# Substitutions in a minibinder against UreE

The target is the urease accessory protein UreE from Sporosarcina.

Target sequence: MIIEKVVTNIDQLSQEELKKRHKEKVYLESDHLVKRIFRITTDHGREIGIRLKEPKDLLAGDVLYMDEGNMIIIDVLSDDLIIIQPRSIYEMGKIAHQLGNRHLPAQFEGDEMLVQYDYLVEDLLKELKIPYLREERKVKQAFRHIGHSHDE

Starting binder: QLTLEEIRNIERLSHDQMVELVELIRRYFDIDSGFDPSSVRISADSNGEPALRFTDDDGYEYVYSARVLRRQAPAILRAQRQ

Predicted starting complex, target first:
Amino acid sequence: MIIEKVVTNIDQLSQEELKKRHKEKVYLESDHLVKRIFRITTDHGREIGIRLKEPKDLLAGDVLYMDEGNMIIIDVLSDDLIIIQPRSIYEMGKIAHQLGNRHLPAQFEGDEMLVQYDYLVEDLLKELKIPYLREERKVKQAFRHIGHSHDE
Amino acid sequence: QLTLEEIRNIERLSHDQMVELVELIRRYFDIDSGFDPSSVRISADSNGEPALRFTDDDGYEYVYSARVLRRQAPAILRAQRQ
Repeated sequence: MIIEKVVTNIDQLSQEELKKRHKEKVYLESDHLVKRIFRITTDHGREIGIRLKEPKDLLAGDVLYMDEGNMIIIDVLSDDLIIIQPRSIYEMGKIAHQLGNRHLPAQFEGDEMLVQYDYLVEDLLKELKIPYLREERKVKQAFRHIGHSHDE
Repeated sequence: QLTLEEIRNIERLSHDQMVELVELIRRYFDIDSGFDPSSVRISADSNGEPALRFTDDDGYEYVYSARVLRRQAPAILRAQRQ
């Protein structure tokens, strides 16, 4: 089976549409969401080929195949993250500037800044006395380096 | 209760531990169907890597490689506490 496009995302499906279909999953590392041509084995032991024509990243919940009773869905594996919890806009600005100067990719969810675990980042947060947690979490999209995001 | 090292070394599990791990996998990966405990086994995948296999109540066979389980072991353990 060769997949050439993403059909939809589970975020665009009703609960009825989701519940009526069996879910076969493709587990991807978050940094593999940027791949467009690769082979992978599903959680049912089925090998599929992915050869996407569109120039966009895969996302968590992307539907690769769907029929009346079945779907193949991307599920992103958890990352070991630092969840940075600044207490103010000042603290958020301070840490975001520091990490931006180091070209570290980040994501933002509400008042939290998410980065992949790095002991140097942890040491910096301790030095700056900015609250954080270390937690495994599934991200929606790949972490990208700042230089690459400038081209978008 | 399974430990981080036990999840990272599925080849060493007893059958009862394998069944317990399937229960954690189903919780962590949000698998709604039940499963047949007698279907739970370890065998090599297409890459020769050990894999945990089970069949759900609807007849679907699931395959979880040791590589995936080692990578996700901390998150799977968190599901055990809930």

All structures here are computed, not measured, and so is every verdict on whether a change strengthens, weakens or preserves binding.

## Helix 3 and the tyrosines of strand 3

In the binder's helix 3, V68 grazes target L77 and A75 rests against target E136. Do V68I and A75V make the binder stickier?

Yes, it is predicted to be stickier, and this variant becomes the reference. I68 lightly touches target Y27 as well as L77, while V75 stays against E136. Slightly larger nonpolar side chains may fill the space better, though neither can be credited alone.

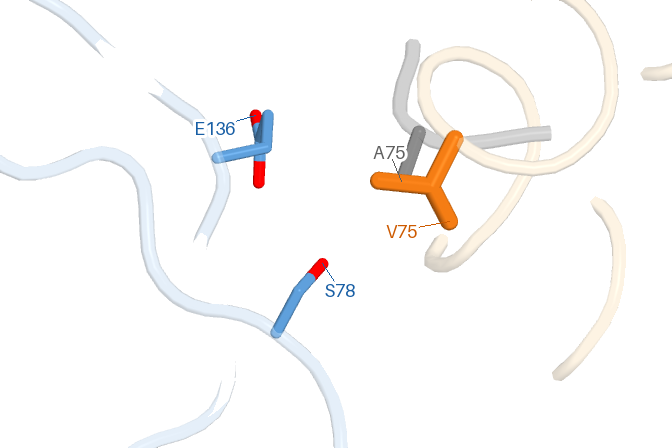
A75V beside target S78 and E136, with the old side chain gray, the new one orange and the target's residues blue. Throughout, dashed lines are the polar contacts of just the one model drawn; the text follows the consensus of the predictions, so the two can differ.

On strand 3, binder Y60 lies against target H22 and hydrogen-bonds to N70, while binder Y64 hydrogen-bonds to target Y27 and contacts both it and D43. Do Y60I and Y64F leave binding better or worse than the reference?

Far worse, by prediction, and the variant cannot be placed reliably on the target. Both substitutions remove a hydroxyl, and Y60I also removes a ring, so lost hydrogen bonds and packing are plausible causes.

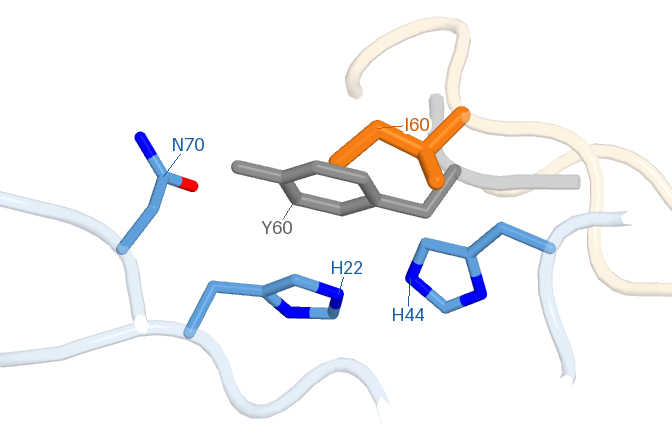
Y60I near target H22, H44 and N70, with the variant laid onto the earlier design's pose.

Do Y60L, at that same H22 and N70 contact, and V75L, at the binder valine touching target E136, improve binding, or are they a liability?

They are a large predicted liability. L60 meets target H22 and H44, L75 meets target S78 and E136, and binder E61 gains a backbone hydrogen bond to H44. Leucine cannot keep the bond to N70, which may outweigh these gains, although V75L could contribute.

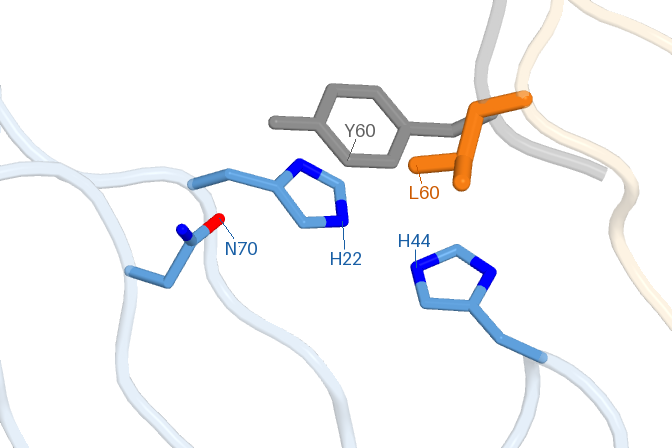
Y60L beside target H22, H44 and N70.

Binder Y28, in helix 2, leans on target K138, and binder Q72, in helix 3, on target L77. Could Y28D and Q72T weaken the interaction?

Unlikely; it is expected to stay similar, and the reference is kept. Both shorter side chains only brush their partners. Elsewhere, small gains and losses trade off: binder Y64, for example, switches its hydrogen bond from target Y27 to D43. Neither original contact appears essential.

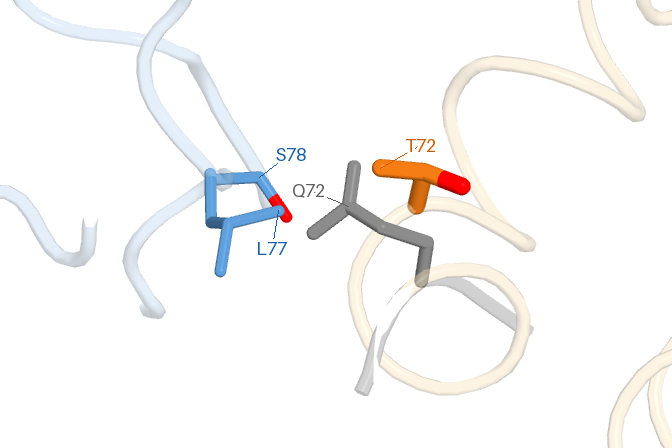
Q72T beside target L77 and S78.

On strand 3, binder Y62 covers target D43 and H44, while binder V63 touches target G45 and makes a backbone-to-backbone hydrogen bond with D43. After Y62L and V63T, does binding go down?

Yes, predicted binding drops steeply. The backbone bond survives, but L62 keeps only H44 and T63 loses G45. New contacts, including a salt bridge from binder D32 to target K23, do not compensate. This target loop may need a broad ring and a nonpolar neighbor against it.

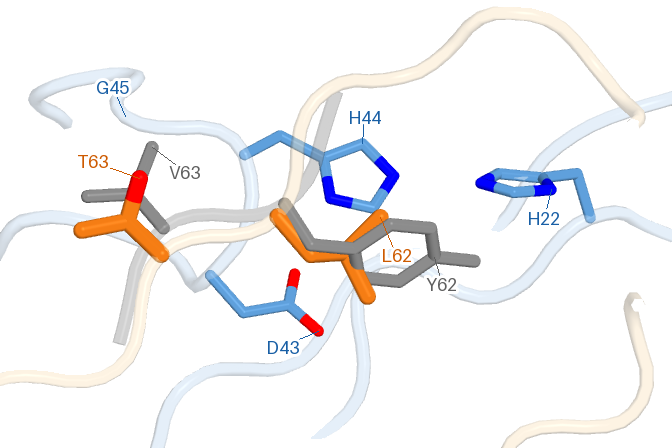
V63T and Y62L beside target H22, D43, H44 and G45.

True or false: relative to the reference, Y60N and Q72N, replacing the binder's contacts with target H22 and N70 and with target L77, would favor binding?

False; they are predicted to disfavor it. N60 touches and hydrogen-bonds to H22 but no longer bonds to N70, and N72 only skims L77. Asparagine probably lacks tyrosine's reach, though Q72N may share the cost.

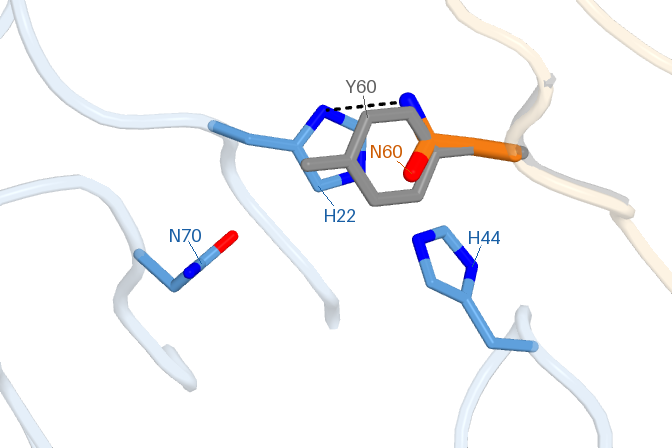
Y60N beside target H22, H44 and N70.

## The arginines of helix 3 and the aromatic contacts

Binder F29, in helix 2, sits against target Y27 and makes a backbone hydrogen bond to K25. Binder R71 forms salt bridges with target E29 and D79, lies along E29 and L77, and hydrogen-bonds to the S78 backbone. Do F29M and R71E make the binder stickier?

No, it is modelled as far less sticky. M29 keeps the phenylalanine's contacts, but E71 loses the arginine's whole network and brings a negative charge close to target E29. Charge reversal at this acidic patch is the likelier cause.

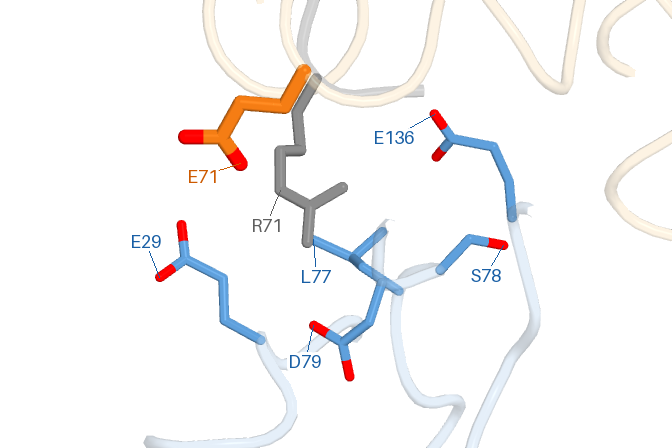
R71E among target E29, L77, S78, D79 and E136.

Is binding better or worse with Y60G, at the binder tyrosine spanning target H22 and N70, and R67V, at a helix 3 arginine that grazes target E29?

The prediction is far worse, with no dependable bound arrangement. Glycine removes the side chain altogether and tends to destabilize strands. R67V may contribute, but every variant lacking Y60 has fallen behind.

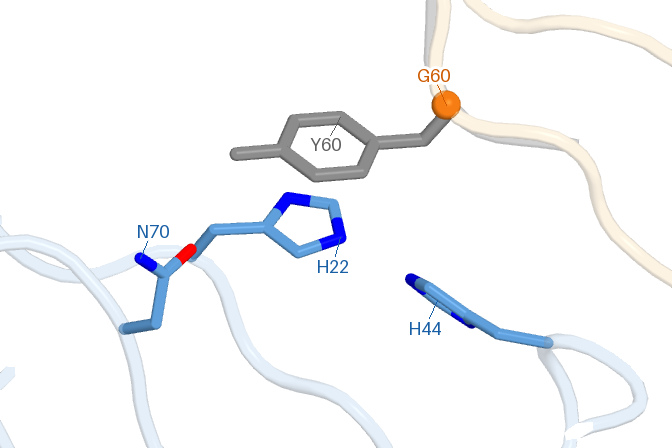
Y60G near target H22, H44 and N70.

Do F29Y, where the binder meets target K25 and Y27, and Y62F, where it meets target D43 and H44, help or hurt?

Neither; they are computed to be neutral and are not carried forward. Binder Y29 keeps the same contacts, and F62 holds D43 and H44 while adding target H22. At both positions the hydroxyl seems to matter little.

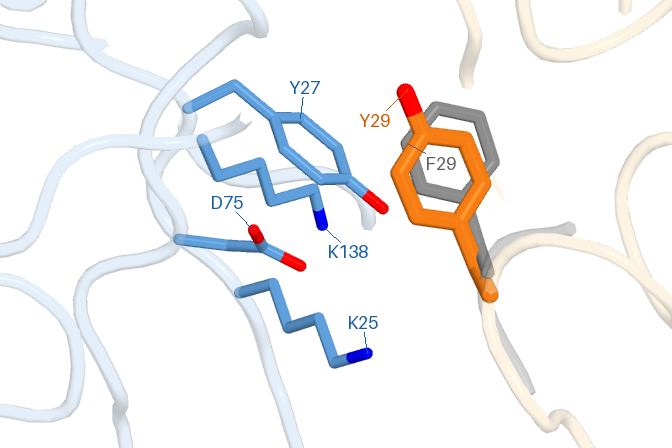
F29Y among target K25, Y27, D75 and K138.

Could Y28F, Y62F and Q72N, at binder residues resting on target K138, on D43 and H44, and on L77 respectively, weaken the interaction?

Yes, they likely weaken it in the model. F28 keeps K138, F62 again adds target H22, and N72 only skims L77 and S78. Binder Y64 and I68 gain contacts with target D43 and L77. Y62F was tolerated earlier, so suspicion falls on the other two. Asparagine is a poor helix former, which could count against Q72N, but the contacts do not settle it.

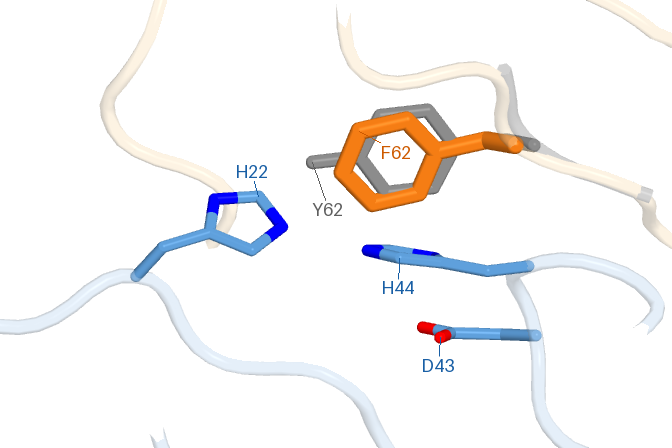
Y62F beside target H22, D43 and H44.

When Y62F, over target D43 and H44, is paired with R67Q, at the binder's faint contact with target E29, does binding go down?

No, predicted binding stays level, and the reference stands. F62 covers target H22, D43 and H44, while Q67 has no lasting partner. Unlike R71, binder R67 seems not to need its charge.

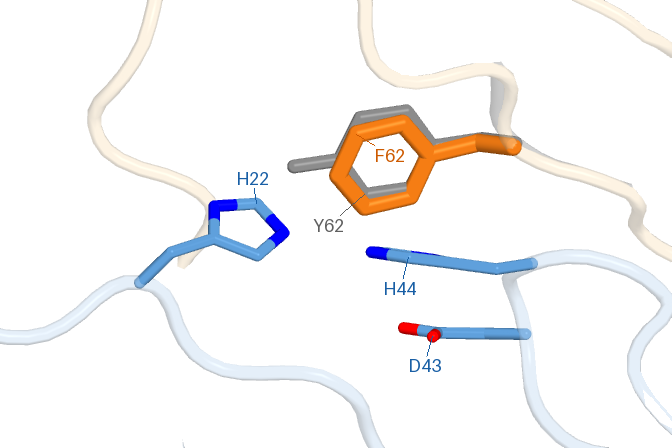
Y62F against target H22, D43 and H44.

In helix 3, binder Q72 touches target L77 and binder R78 just reaches target E136. True or false: Q72H and R78V would favor binding?

False; the prediction is weaker binding. H72 contacts target E29 and L77, and V78 still grazes E136. However, binder R71 loses its packing on target E29 and its bond to the S78 backbone, and binder V75 comes off E136. The histidine may crowd R71, or the valine may unsettle the helix.

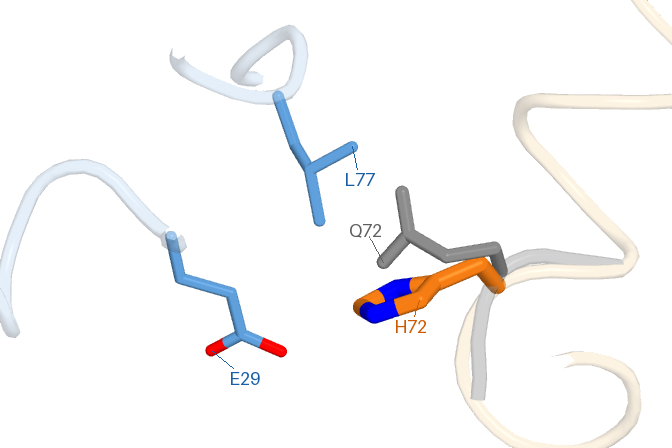
Q72H beside target E29 and L77, with the old binder laid onto the new pose.

Do Y62H and Q72L, at the binder's contacts with target D43 and H44 and with target L77, make it stickier?

No, it is expected to be less sticky. H62 keeps only H44 and L72 hardly meets L77, although binder F29 now touches that leucine. Histidine's smaller, more polar ring may cover the target loop less well than tyrosine or phenylalanine, but the two effects cannot be separated.

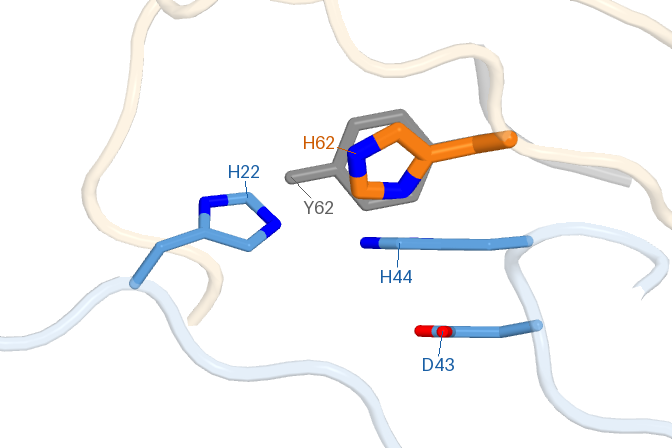
Y62H beside target H22, D43 and H44.

Binder F29 meets target K25 and Y27, binder I68 brushes target Y27 and L77, and binder R71 bridges target E29 and D79. Do F29Y, I68V and R71Y leave binding better or worse?

Far worse, as computed, and no trustworthy complex emerges. F29Y appeared in a neutral variant and I68V restores the starting residue, so R71Y is the main suspect. Tyrosine cannot form salt bridges.

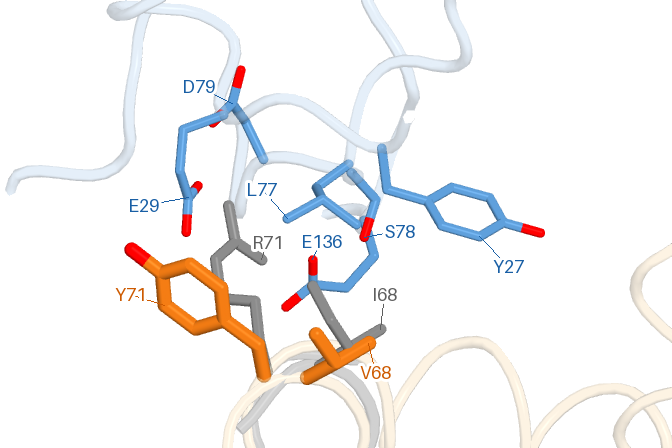
R71Y and I68V near target Y27, E29, L77, S78, D79 and E136, with the variant laid onto the earlier design's pose.

## The rim of the interface

Neither binder E6, in helix 1, nor binder S46, in a loop, has a persistent target contact. Are E6D and S46I an improvement or a liability?

They improve predicted binding, and this variant becomes the reference. D6 stays clear of the target, and I46 lightly touches target T41. A little extra nonpolar contact might help, but so faint a touch does not really explain the gain.

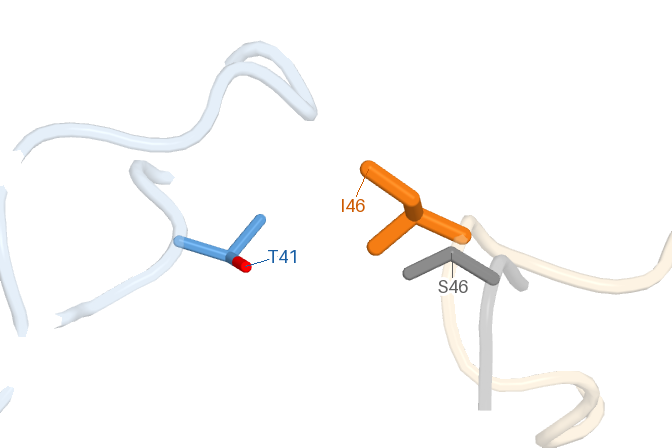
S46I beside target T41.

Binder D57, in a loop, and P74 and R81, in helix 3, also lack stable partners on the target. Could D57T, P74R and R81N weaken the interaction?

Unlikely; they are predicted to strengthen it, and all three join the reference. Only R74 makes a contact, settling against target E136. A positive side chain suits that acidic neighbor, although no salt bridge is seen, and removing proline may steady the helix. The other two substitutions could also contribute.

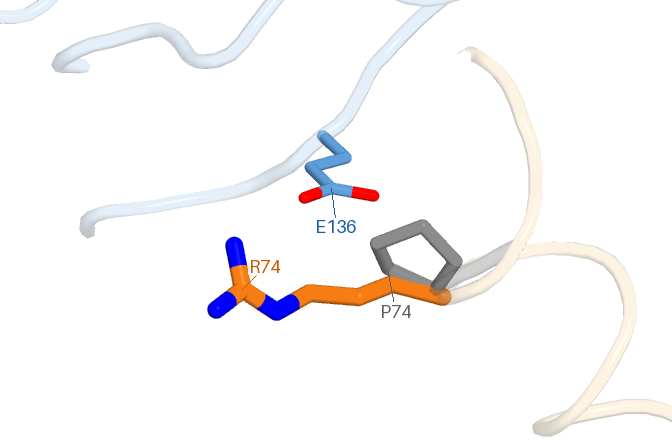
P74R beside target E136.

## Strand 3 and the target's D43–G45 stretch

Binder D56, on strand 2, grazes target H22. Binder E61 grazes target D43 and H44, and Y62 lies firmly on both. After D56N, E61R and Y62N, does binding go down?

Yes, it falls sharply in the prediction. N56 loses contact, R61 makes a backbone hydrogen bond to H44, and N62 only brushes D43 and H44. Binder R71 also slips from its packing on target E29 and L77 and its bond to S78. Losing the ring at position 62 is a likely cause, in line with the leucine variant.

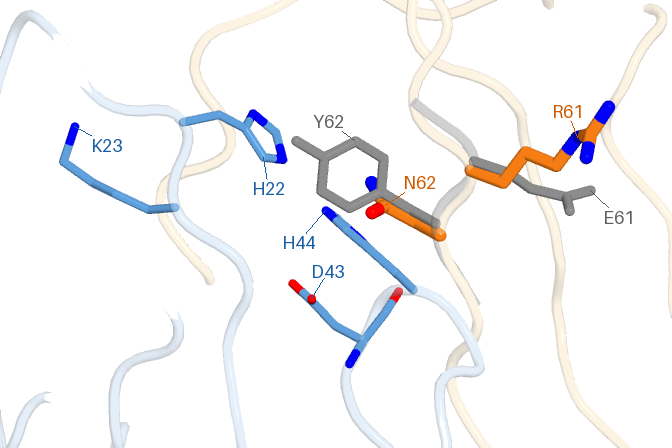
Y62N and E61R beside target H22, K23, D43 and H44.

True or false: E61D, at the binder's light contact with target D43 and H44, and V63F, at the valine that pairs with the D43 backbone and touches G45, would favor binding?

False; they are modelled to disfavor it, so the reference is kept. D61 gains a backbone hydrogen bond to H44 and F63 keeps the valine's contacts, but binder R71 leaves target L77. The bulkier ring may shift the binder, though the local contacts offer no clear explanation.

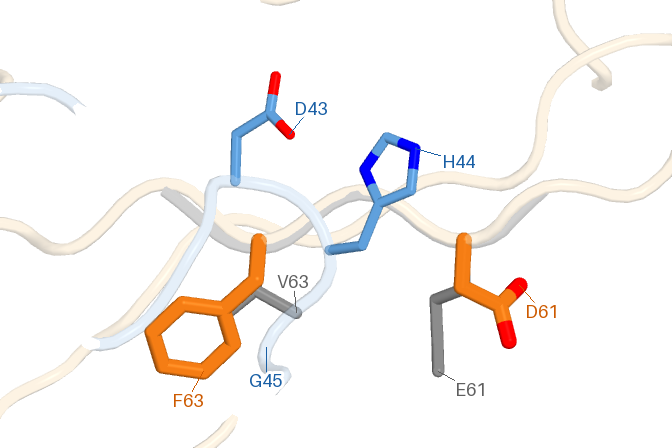
V63F and E61D beside target D43, H44 and G45.

## The interface as a whole

The best design carries E6D, S46I, D57T, V68I, P74R, A75V and R81N. It is predicted to bind far better than the starting binder, with a confidently modelled interface.

Final binder: QLTLEDIRNIERLSHDQMVELVELIRRYFDIDSGFDPSSVRISADINGEPALRFTDTDGYEYVYSARILRRQARVILRAQNQ

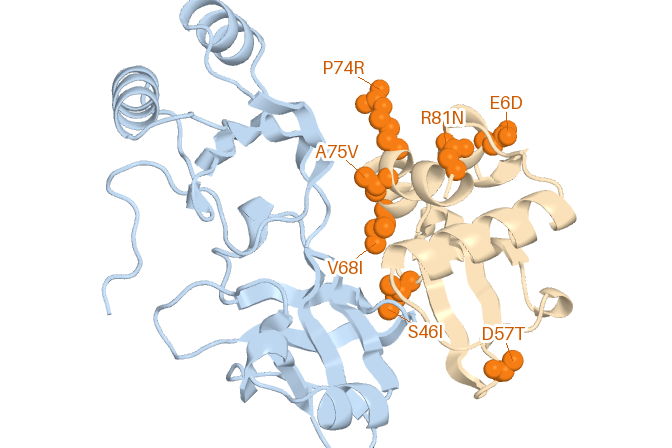
The final complex, with the target pale blue, the binder pale orange and the side chains that differ from the start as orange spheres.

What does this target want from a binder?

The predictions favor tyrosine at binder position 60, spanning target H22 and N70, and tyrosine or phenylalanine at 62, over target D43 and H44. They favor keeping binder V63, paired with the D43 backbone, and binder F29 and Y64 against target Y27, with tyrosine tolerated at 29. In helix 3 they favor arginine at 71, between target E29 and D79, and glutamine at 72, where threonine is tolerated. Binder positions 28 and 67 look more permissive.

The predicted gains come from variants that leave this core intact and add modest contacts around it: binder I68 at target Y27, V75 and R74 at target E136, and perhaps I46 near target T41. Since substitutions were made in groups, these assignments are inferences. The predictions argue against replacing Y60, putting leucine, histidine or asparagine at 62, or removing or reversing the charge at 71, and they suggest caution with neighbors that displace R71.